# Design review: a minibinder for a bacterial STAS domain

A helical tyrosine stands out in the binding site of the target, a STAS domain-containing protein from Pseudomonadota. It lies among hydrophobic side chains, while an aspartate, a lysine and an arginine offer charged partners elsewhere in the site. All structures and outcomes here come from computation, not from laboratory measurement.

Target sequence: MIVLDGSTLRVTAPMVIANAKELLIAGQEKLAAGSGTLQVDLAAVTAVDSSALTVLFAWMRRLQAQGRSLSIVAPPASLLSLAELYGISDLLPLA

Starting minibinder, 94 residues: GRYRVKILKNANGEESKPTILRAVAHILKDGRIKGILLLFKDKNGEEGWVAGNVIEEIDSEKKIYKLGLADEEILEKLTGSSENDYIIIQLEPQ

Predicted complex (target, then binder):
């Protein structure tokens, strides 16, 4: 569902409500150690709903608690459209 | 659309205590609400954003919805429990 490769976390599953809890649990494991900016690569993500924002905000908070930051690489257009619809495009940390 | 929102502890209208500063609804072409983004302030005065999907319309006249959320930390902050993967909310006319 997610793969950590150095400082890049690749998401390999849809970011939808059905997967959101599993994504958060897997993220807890992958984000437990590391330093610096985590790049979250969404190139393989083909489907999003509002839970994608929940997952990303949760990962941002975890990293912030570690003094780290998150950067989104290759966000799907549907994620950007959803963020624009909610009026929070400026909250997404794009690479 | 934008709304004022109360978070309820149950479908009977009992309120929880977090402060909802802002709510934005994802409204479909047929008028149904698919999702809601919330800006809230926790007990410590810290702000947070969370988004959830509408998974059930509990009472259309009172505008009460079951909103699916998967973030246990936020669920605990909003309702005092993370046993469920949802919250119950009521939309208010602005």
């Amino acid at each position: 569902m997610i793969v950590l490769d150095g400082s890049t976390l690749r998401v390999t599953a849809p970011m939808v409500i059905a997967n959101a809890k599993e994504l958060l649990i897997a993220g807890q494991e992958k984000l437990a150690a590391g330093s610096g900016t985590l790049q979250v690569d969404l190139a393989a993500v083909t489907a999003v709903d509002s839970s994608a924002l929940t997952v990303l905000f949760a990962w941002m908070r975890r990293l912030q608690a570690q003094g780290r930051s998150l950067s989104i690489v290759a966000p799907p257009a549907s994620l950007l459209s959803l963020a624009e619809l909610y009026g929070i495009s400026d909250l997404l940390p794009l690479a | 659309g934008r709304y004022r929102v109360k978070i309820l502890k149950n479908a009977n209208g009992e309120e929880s205590k977090p402060t909802i500063l802002r709510a934005v609804a994802h409204i479909l072409k047929d008028g149904r609400i698919k999702g809601i983004l919330l800006l809230f302030k926790d007990k410590n005065g810290e702000e947070g954003w969370v988004a959830g999907n509408v998974i059930e319309e509990i009472d259309s006249e009172k505008k009460i919805y079951k909103l699916g959320l998967a973030d246990e930390e936020i669920l605990e902050k909003l309702t005092g429990s993370s046993e469920n993967d949802y919250i119950i909310i009521q939309l208010e006319p602005q």

In the starting design, binder strands 2 and 3 surround target Y86. Strand 4 runs from target F57 past T54 to D49, and the loop and helix that follow reach target A20 and R61. Each mutant is made from the incumbent, the best design so far, and compared with it.

## 1. W49Y

Binder W49, on strand 4, rests against the hydrophobic target residues F57, I88 and L91. With tyrosine here, the mutant ranks higher and becomes the incumbent. Y49 keeps I88 and L91 but leaves F57, and binder N53 gains contact with target I17. The smaller ring may let the strand settle more comfortably.

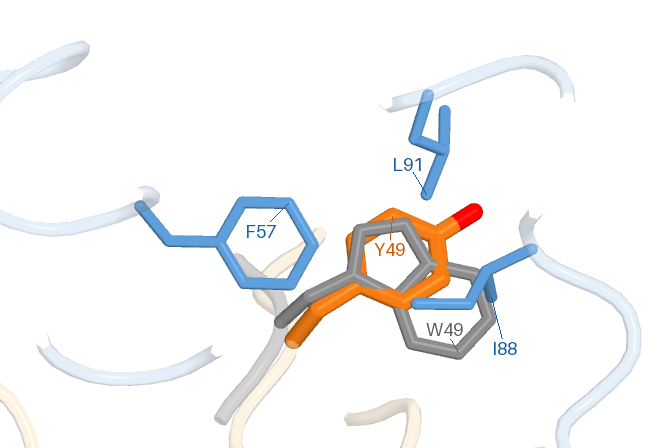
Binder W49Y, with the old side chain in gray, the new one in orange, and target F57, I88 and L91 in blue. The close-ups each come from a single predicted structure, whose polar contacts are dashed; the text goes by what most predictions agree on, which may be fewer bonds.

## 2. A25G and D71T

Binder A25, on strand 2, grazes target L85 and Y86, while the loop residue D71 forms a salt bridge with target R61. The double mutant scores far below the incumbent. It yields no reliable bound arrangement from which to read contacts. Glycine could loosen the strand and threonine removes a charge, but their effects cannot be separated.

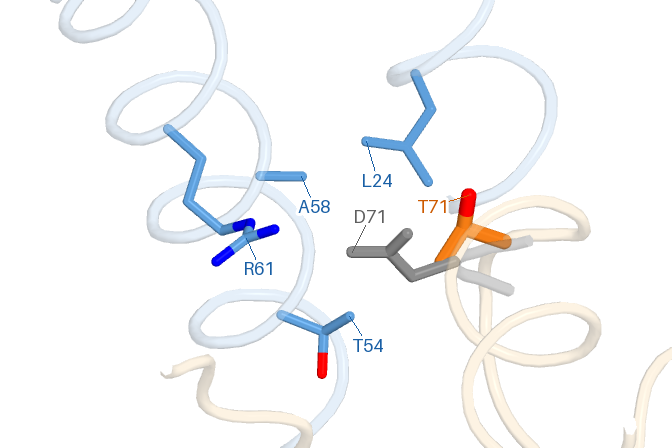
Binder D71T with target L24, T54, A58 and R61.

## 3. Y49L

Leucine replaces the binder tyrosine that lies against target I88 and L91. The ranking is essentially unchanged, so Y49 stays. L49 touches target F57 instead, suggesting that this patch can be covered in different ways and does not require an aromatic ring.

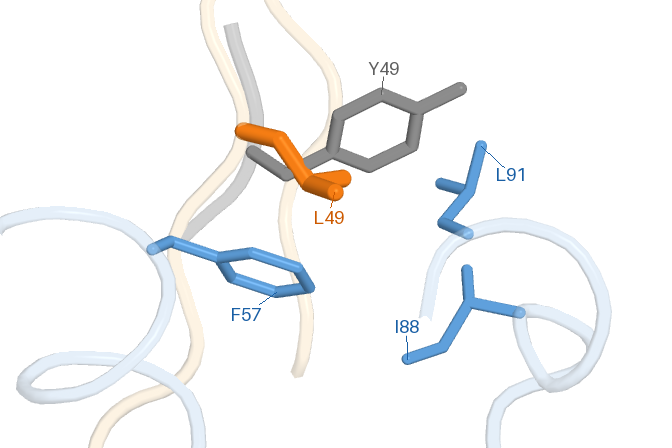
Binder Y49L beside target F57, I88 and L91.

## 4. L37V

On strand 3, binder L37 contacts target Y86 and I88. Valine here is strongly disfavored by the calculation. It still reaches both residues, although binder N53 loses its packing against target D49. Valine branches right next to the backbone, and that shape may shift how the sheet sits on the target.

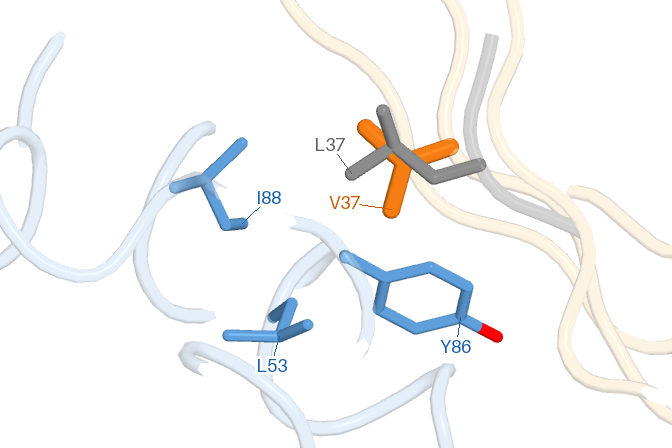
Binder L37V among target L53, Y86 and I88.

## 5. V50P

Binder V50, on strand 4, only brushes target T54. The proline mutant ranks level with the incumbent and is not retained. P50 stays just as peripheral, while binder N53 gains a hydrogen bond to the backbone of target S50 and binder Y49 loses target I88. These changes may offset each other.

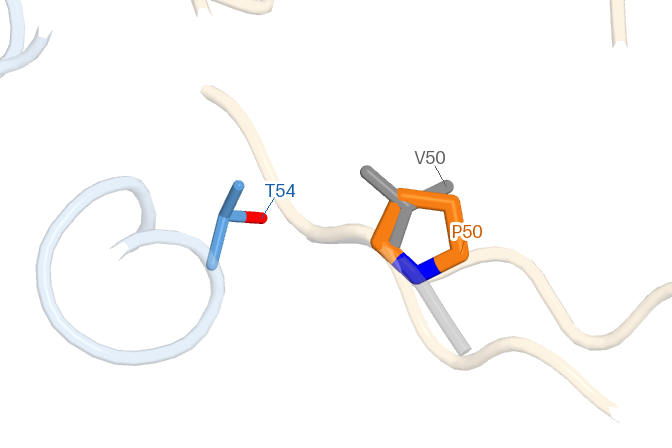
Binder V50P next to target T54.

## 6. D71V

Valine replaces binder D71, the loop's salt-bridge partner for target R61. This mutant ranks far lower. V71 finds contacts with target L24 and T54, but the bridge is gone, and binder A70 loses target K21. Nonpolar contact appears to be a poor substitute for the charge pair.

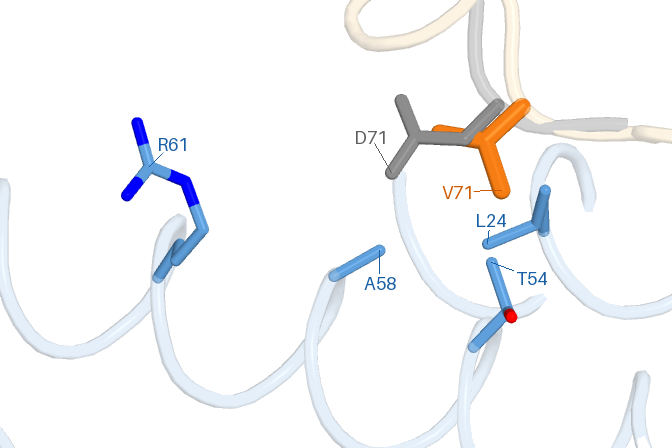
Binder D71V facing target L24, T54, A58 and R61.

## 7. I74L

Binder I74, in helix 1, leans against target R61. Its isomer leucine scores below the incumbent. L74 still touches the arginine, but binder E73 loses its salt bridge to R61 and binder A70 loses target K21. The different branching probably nudges the helix and the preceding loop.

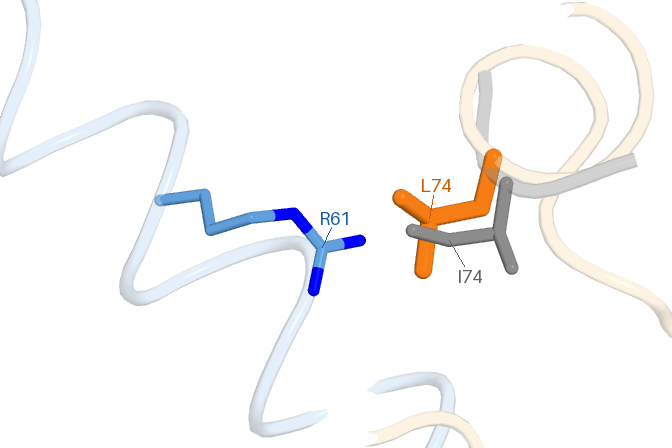
Binder I74L alongside target R61.

## 8. N53K

Binder N53, on strand 4, touches target I17 and D49 and hydrogen-bonds to D49 and the backbone of target S51. The calculation heavily disfavors lysine here. K53 keeps only the I17 contact and forms no salt bridge with the aspartate. Its long side chain likely carries the amine past partners that a short amide can engage.

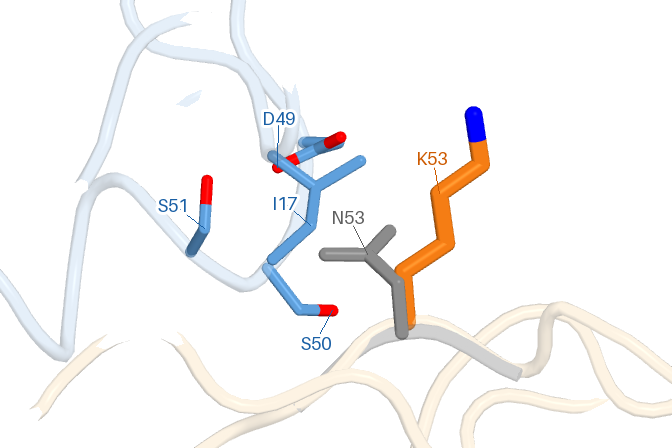
Binder N53K with target I17, D49, S50 and S51.

## 9. D71E

Glutamate keeps the charge with which binder D71 pairs with target R61 and adds a methylene group. The mutant ranks lower. E71 still makes the salt bridge, but binder E73 loses its own. Binder N53 also leaves target I17 and gains a hydrogen bond to the target S50 backbone. Side-chain length therefore seems to matter as well as charge.

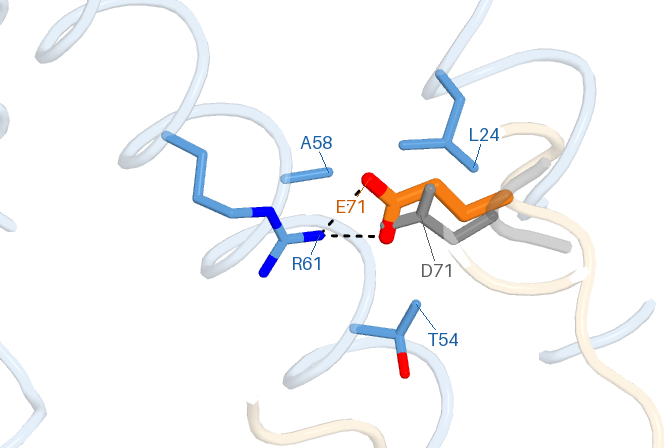
Binder D71E near target L24, T54, A58 and R61.

## 10. L69I and D71V

Two binder loop residues change: L69, which skims target I17, and D71, the partner of target R61. Together the mutations score below the incumbent. I69 makes no consistent contact, V71 touches target T54, and binder A70 loses target K21. The missing salt bridge is the likely cost. The drop is milder than with D71V alone, hinting that L69I helps in this setting, though the contacts do not show how.

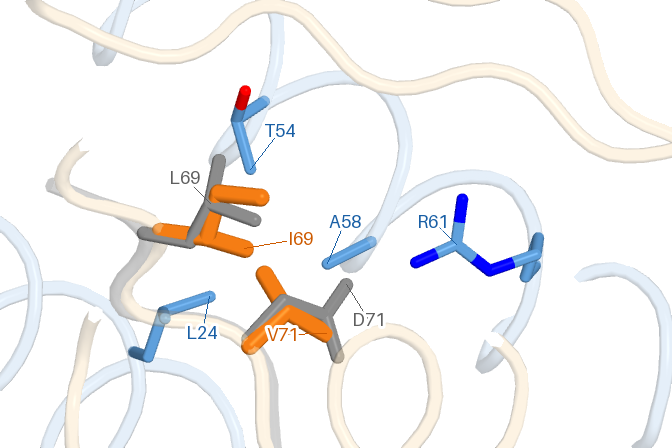
Binder D71V and L69I with target L24, T54, A58 and R61.

## 11. Y49F and A70E

Binder Y49, against target I88 and L91, loses its hydroxyl, while binder A70, against target A20 and K21, becomes acidic. The pair is disfavored by the calculation. F49 adds target F57, and E70 adds target I17 without forming a salt bridge to K21. Binder A51 trades target S50 for Y86, and binder N53 hydrogen-bonds to the side chain of target S51 instead of its backbone. Strand 4 may have shifted, but neither mutation can be singled out.

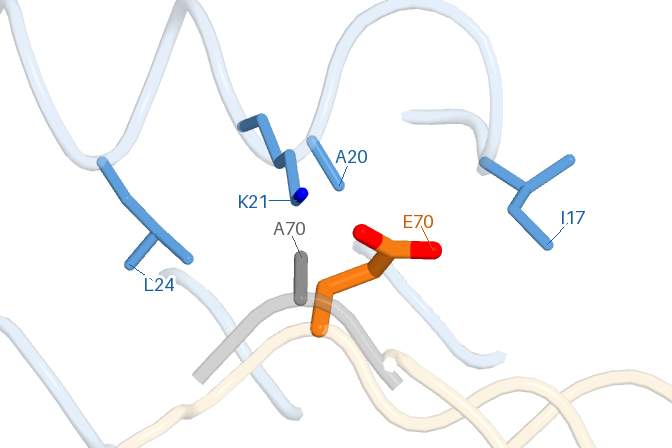
Binder A70E beside target I17, A20, K21 and L24.

## 12. V24L

Binder V24, on strand 2, sits against target Y86. Lengthening it to leucine gives a mutant that ranks lower. The Y86 contact persists, so the contacts offer no explanation. Valine's compactness or its preference for strands may suit this position better.

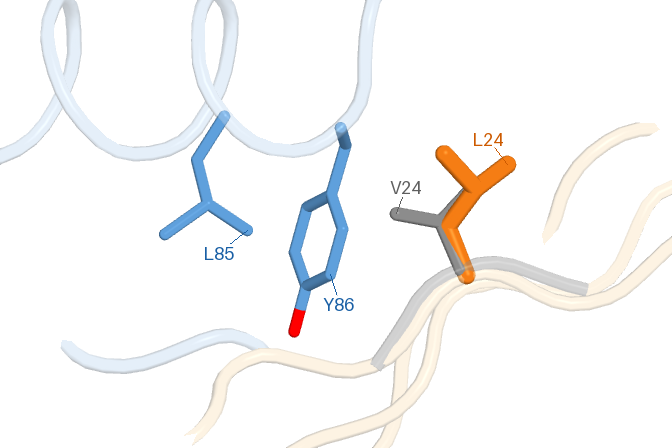
Binder V24L with target L85 and Y86.

## 13. L37A

Alanine trims away most of binder L37, which reaches target Y86 and I88. The mutant scores on a par with the incumbent, and leucine is kept. A37 touches only Y86, while binder A51 gains target Y86 and binder N53 gains a hydrogen bond to the target S50 backbone. Since alanine is tolerated, valine's penalty probably reflects its branching more than its smaller size.

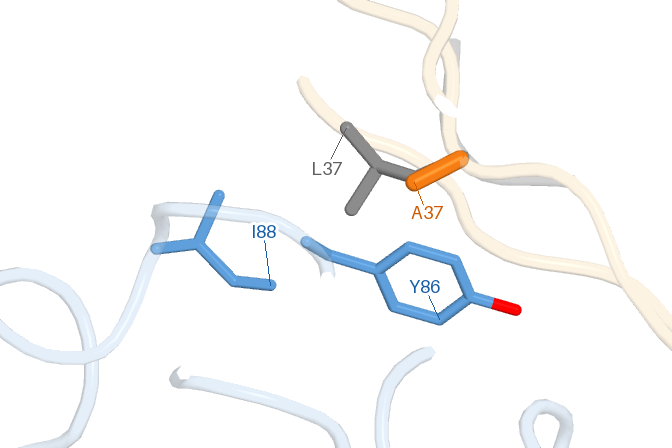
Binder L37A near target Y86 and I88.

## 14. L69I and E72S

Binder L69 in the loop and E72 in helix 1 make only glancing contact with target I17 and K21, respectively. The double mutant is favored by the calculation and becomes the incumbent. Both new residues remain just as marginal, leaving the gain unexplained by contacts. An effect on the junction of loop and helix is plausible, but neither mutation is tested alone.

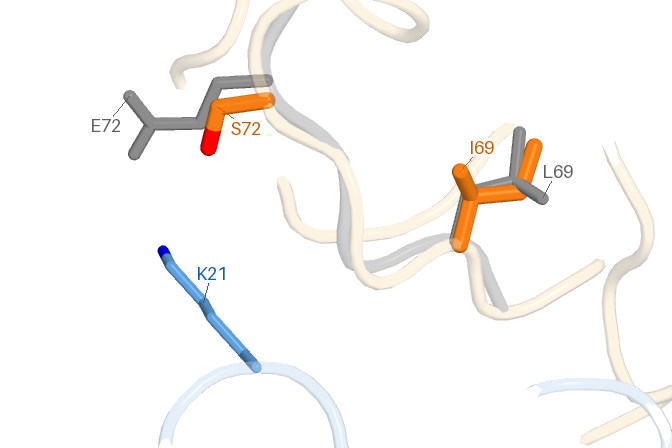
Binder E72S and L69I with target K21.

## 15. N53H

Histidine replaces binder N53, which engages target I17, D49 and the S51 backbone. The two designs rank about equally, and asparagine stays. H53 loses the backbone bond but keeps both packing contacts and the hydrogen bond to D49, and binder I55 gains target I17. Set beside the lysine mutant, this suggests that engaging D49 is the important role.

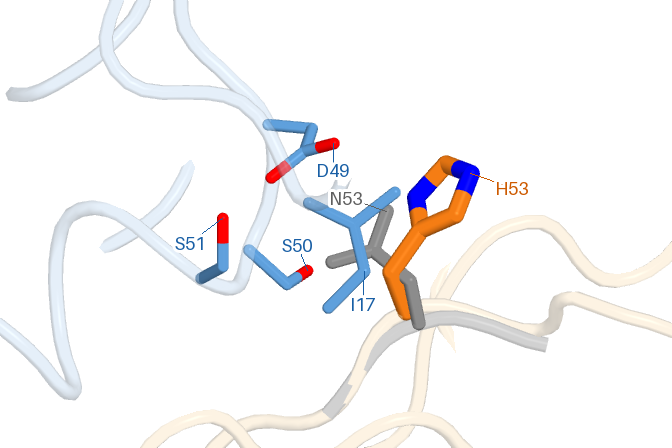
Binder N53H among target I17, D49, S50 and S51.

## 16. G35S

Binder G35, on strand 3, lies just within reach of target S50 and Y86. With serine, the design scores below the incumbent. S35 hydrogen-bonds to Y86 and binder N53 to S50, but the bond from the binder I36 backbone to Y86 disappears. Binder H26 and A51 also lose target L82 and L53, respectively. The added side chain seems to compete for the tyrosine and crowd a close fit.

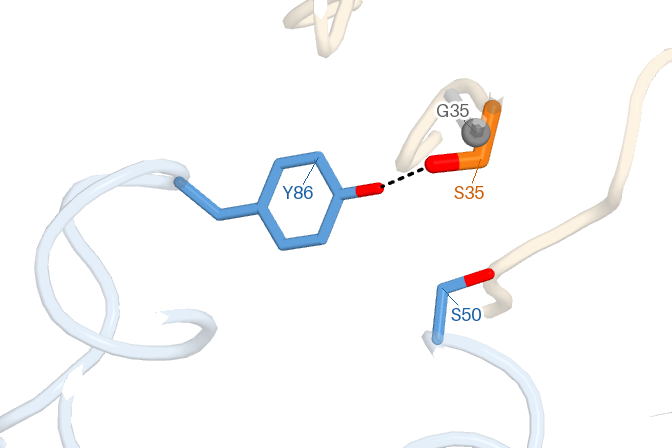
Binder G35S beside target S50 and Y86.

## 17. L37V

Binder L37 still contacts target Y86 and I88 in the incumbent that carries I69 and S72. In this background, the valine mutant again ranks far lower. V37 keeps only Y86, and binder H26, N53 and A70 lose packing against target L82, D49 and K21, respectively. Such scattered losses fit the idea that branching near the backbone disturbs the seating of the whole binder.

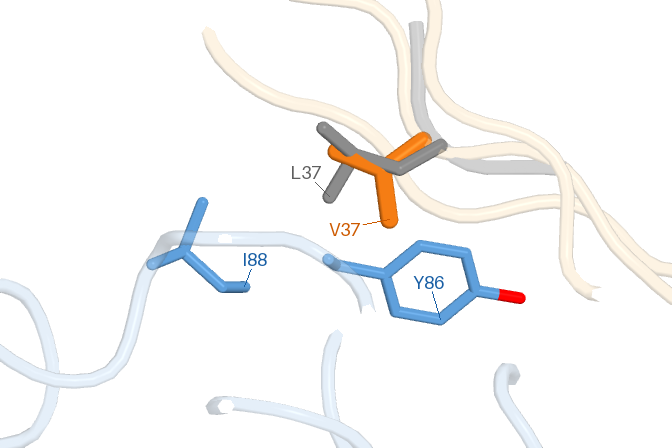
Binder L37V with target Y86 and I88.

## 18. G48Y

Binder G48, on strand 4, has no lasting contact with the target. The tyrosine mutant scores above the incumbent and replaces it. Y48 lies against target R61, the arginine that the binder's loop and helix already engage. An aromatic ring suits arginine's long chain and flat charged group, and this added contact probably accounts for the gain.

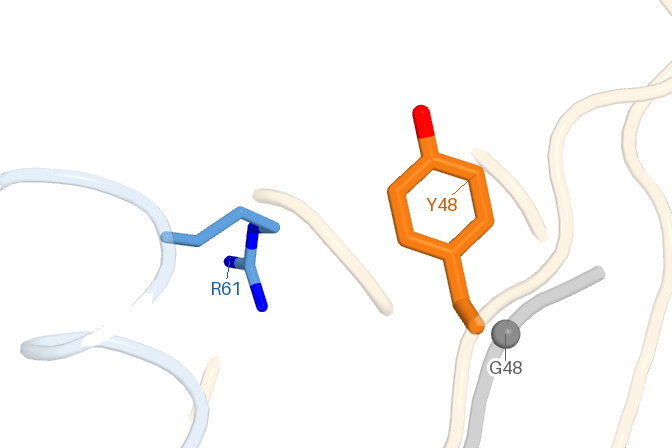
Binder G48Y next to target R61.

## 19. E57D

Aspartate shortens binder E57, a strand 4 residue that does not consistently touch the target. The ranking hardly moves, and the incumbent stands. D57 is likewise out of contact, so the interface probably feels little of this conservative change.

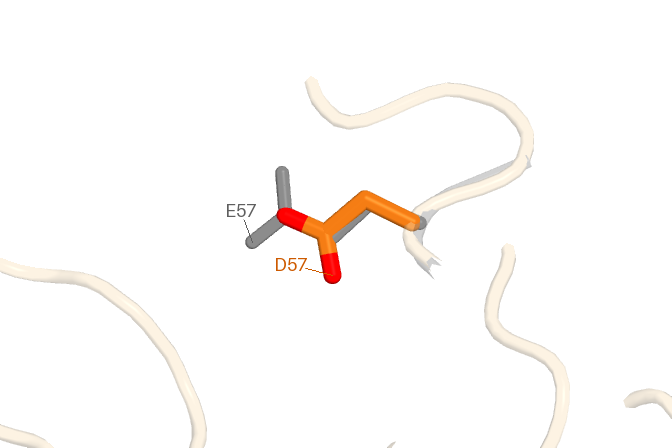
Binder E57D, with no target residue close enough to be drawn.

## The resulting design

The best design overall carries W49Y, L69I, E72S and G48Y. It ranks far higher than the start, and its interface is predicted with confidence.

Final sequence: GRYRVKILKNANGEESKPTILRAVAHILKDGRIKGILLLFKDKNGEEYYVAGNVIEEIDSEKKIYKLGIADSEILEKLTGSSENDYIIIQLEPQ

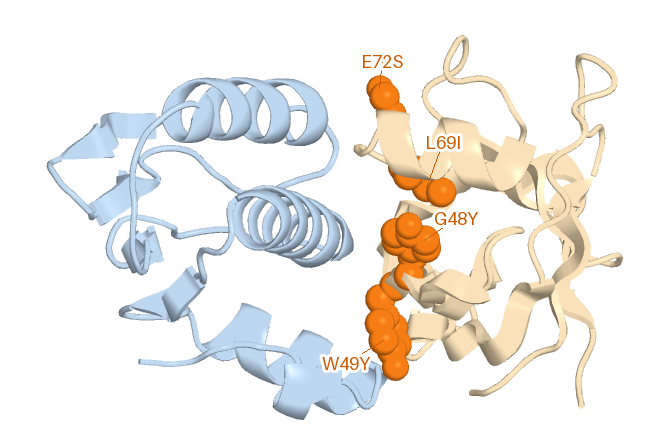
The whole final complex, with the target in pale blue, the binder in pale orange, and side chains that differ from the start as orange spheres.

## What this target wants from a binder

Around target Y86, the predictions favor a close fit made by binder V24, H26 and L37, with a hydrogen bond from the I36 backbone. Glycine at binder position 35 appears to leave room for that bond. Position 37 accepts leucine or alanine, but valine is strongly disfavored. Serine at 35 and leucine at 24 are also best avoided.

Along strand 4, binder position 49 covers part of the patch formed by target F57, I88 and L91. Tyrosine is preferred to tryptophan, and leucine does about as well as tyrosine. The binder A51 backbone hydrogen-bonds to target T54. Binder position 53 calls for a compact hydrogen-bonding partner for target D49, either asparagine or histidine, whereas lysine ranks far lower despite its complementary charge.

At target R61, the predictions favor both charge pairing and packing: salt bridges from binder D71 and E73, isoleucine at 74 and tyrosine at 48. Aspartate is the best residue tried at 71, where lengthening the side chain is disfavored and swapping in valine alone is strongly so. Leucine at 74 is disfavored too. Binder A70 and D85 complete the modelled interface at target K21. Across the site, even conservative substitutions can keep their own contacts while disturbing others, so each should be judged on the whole predicted interface.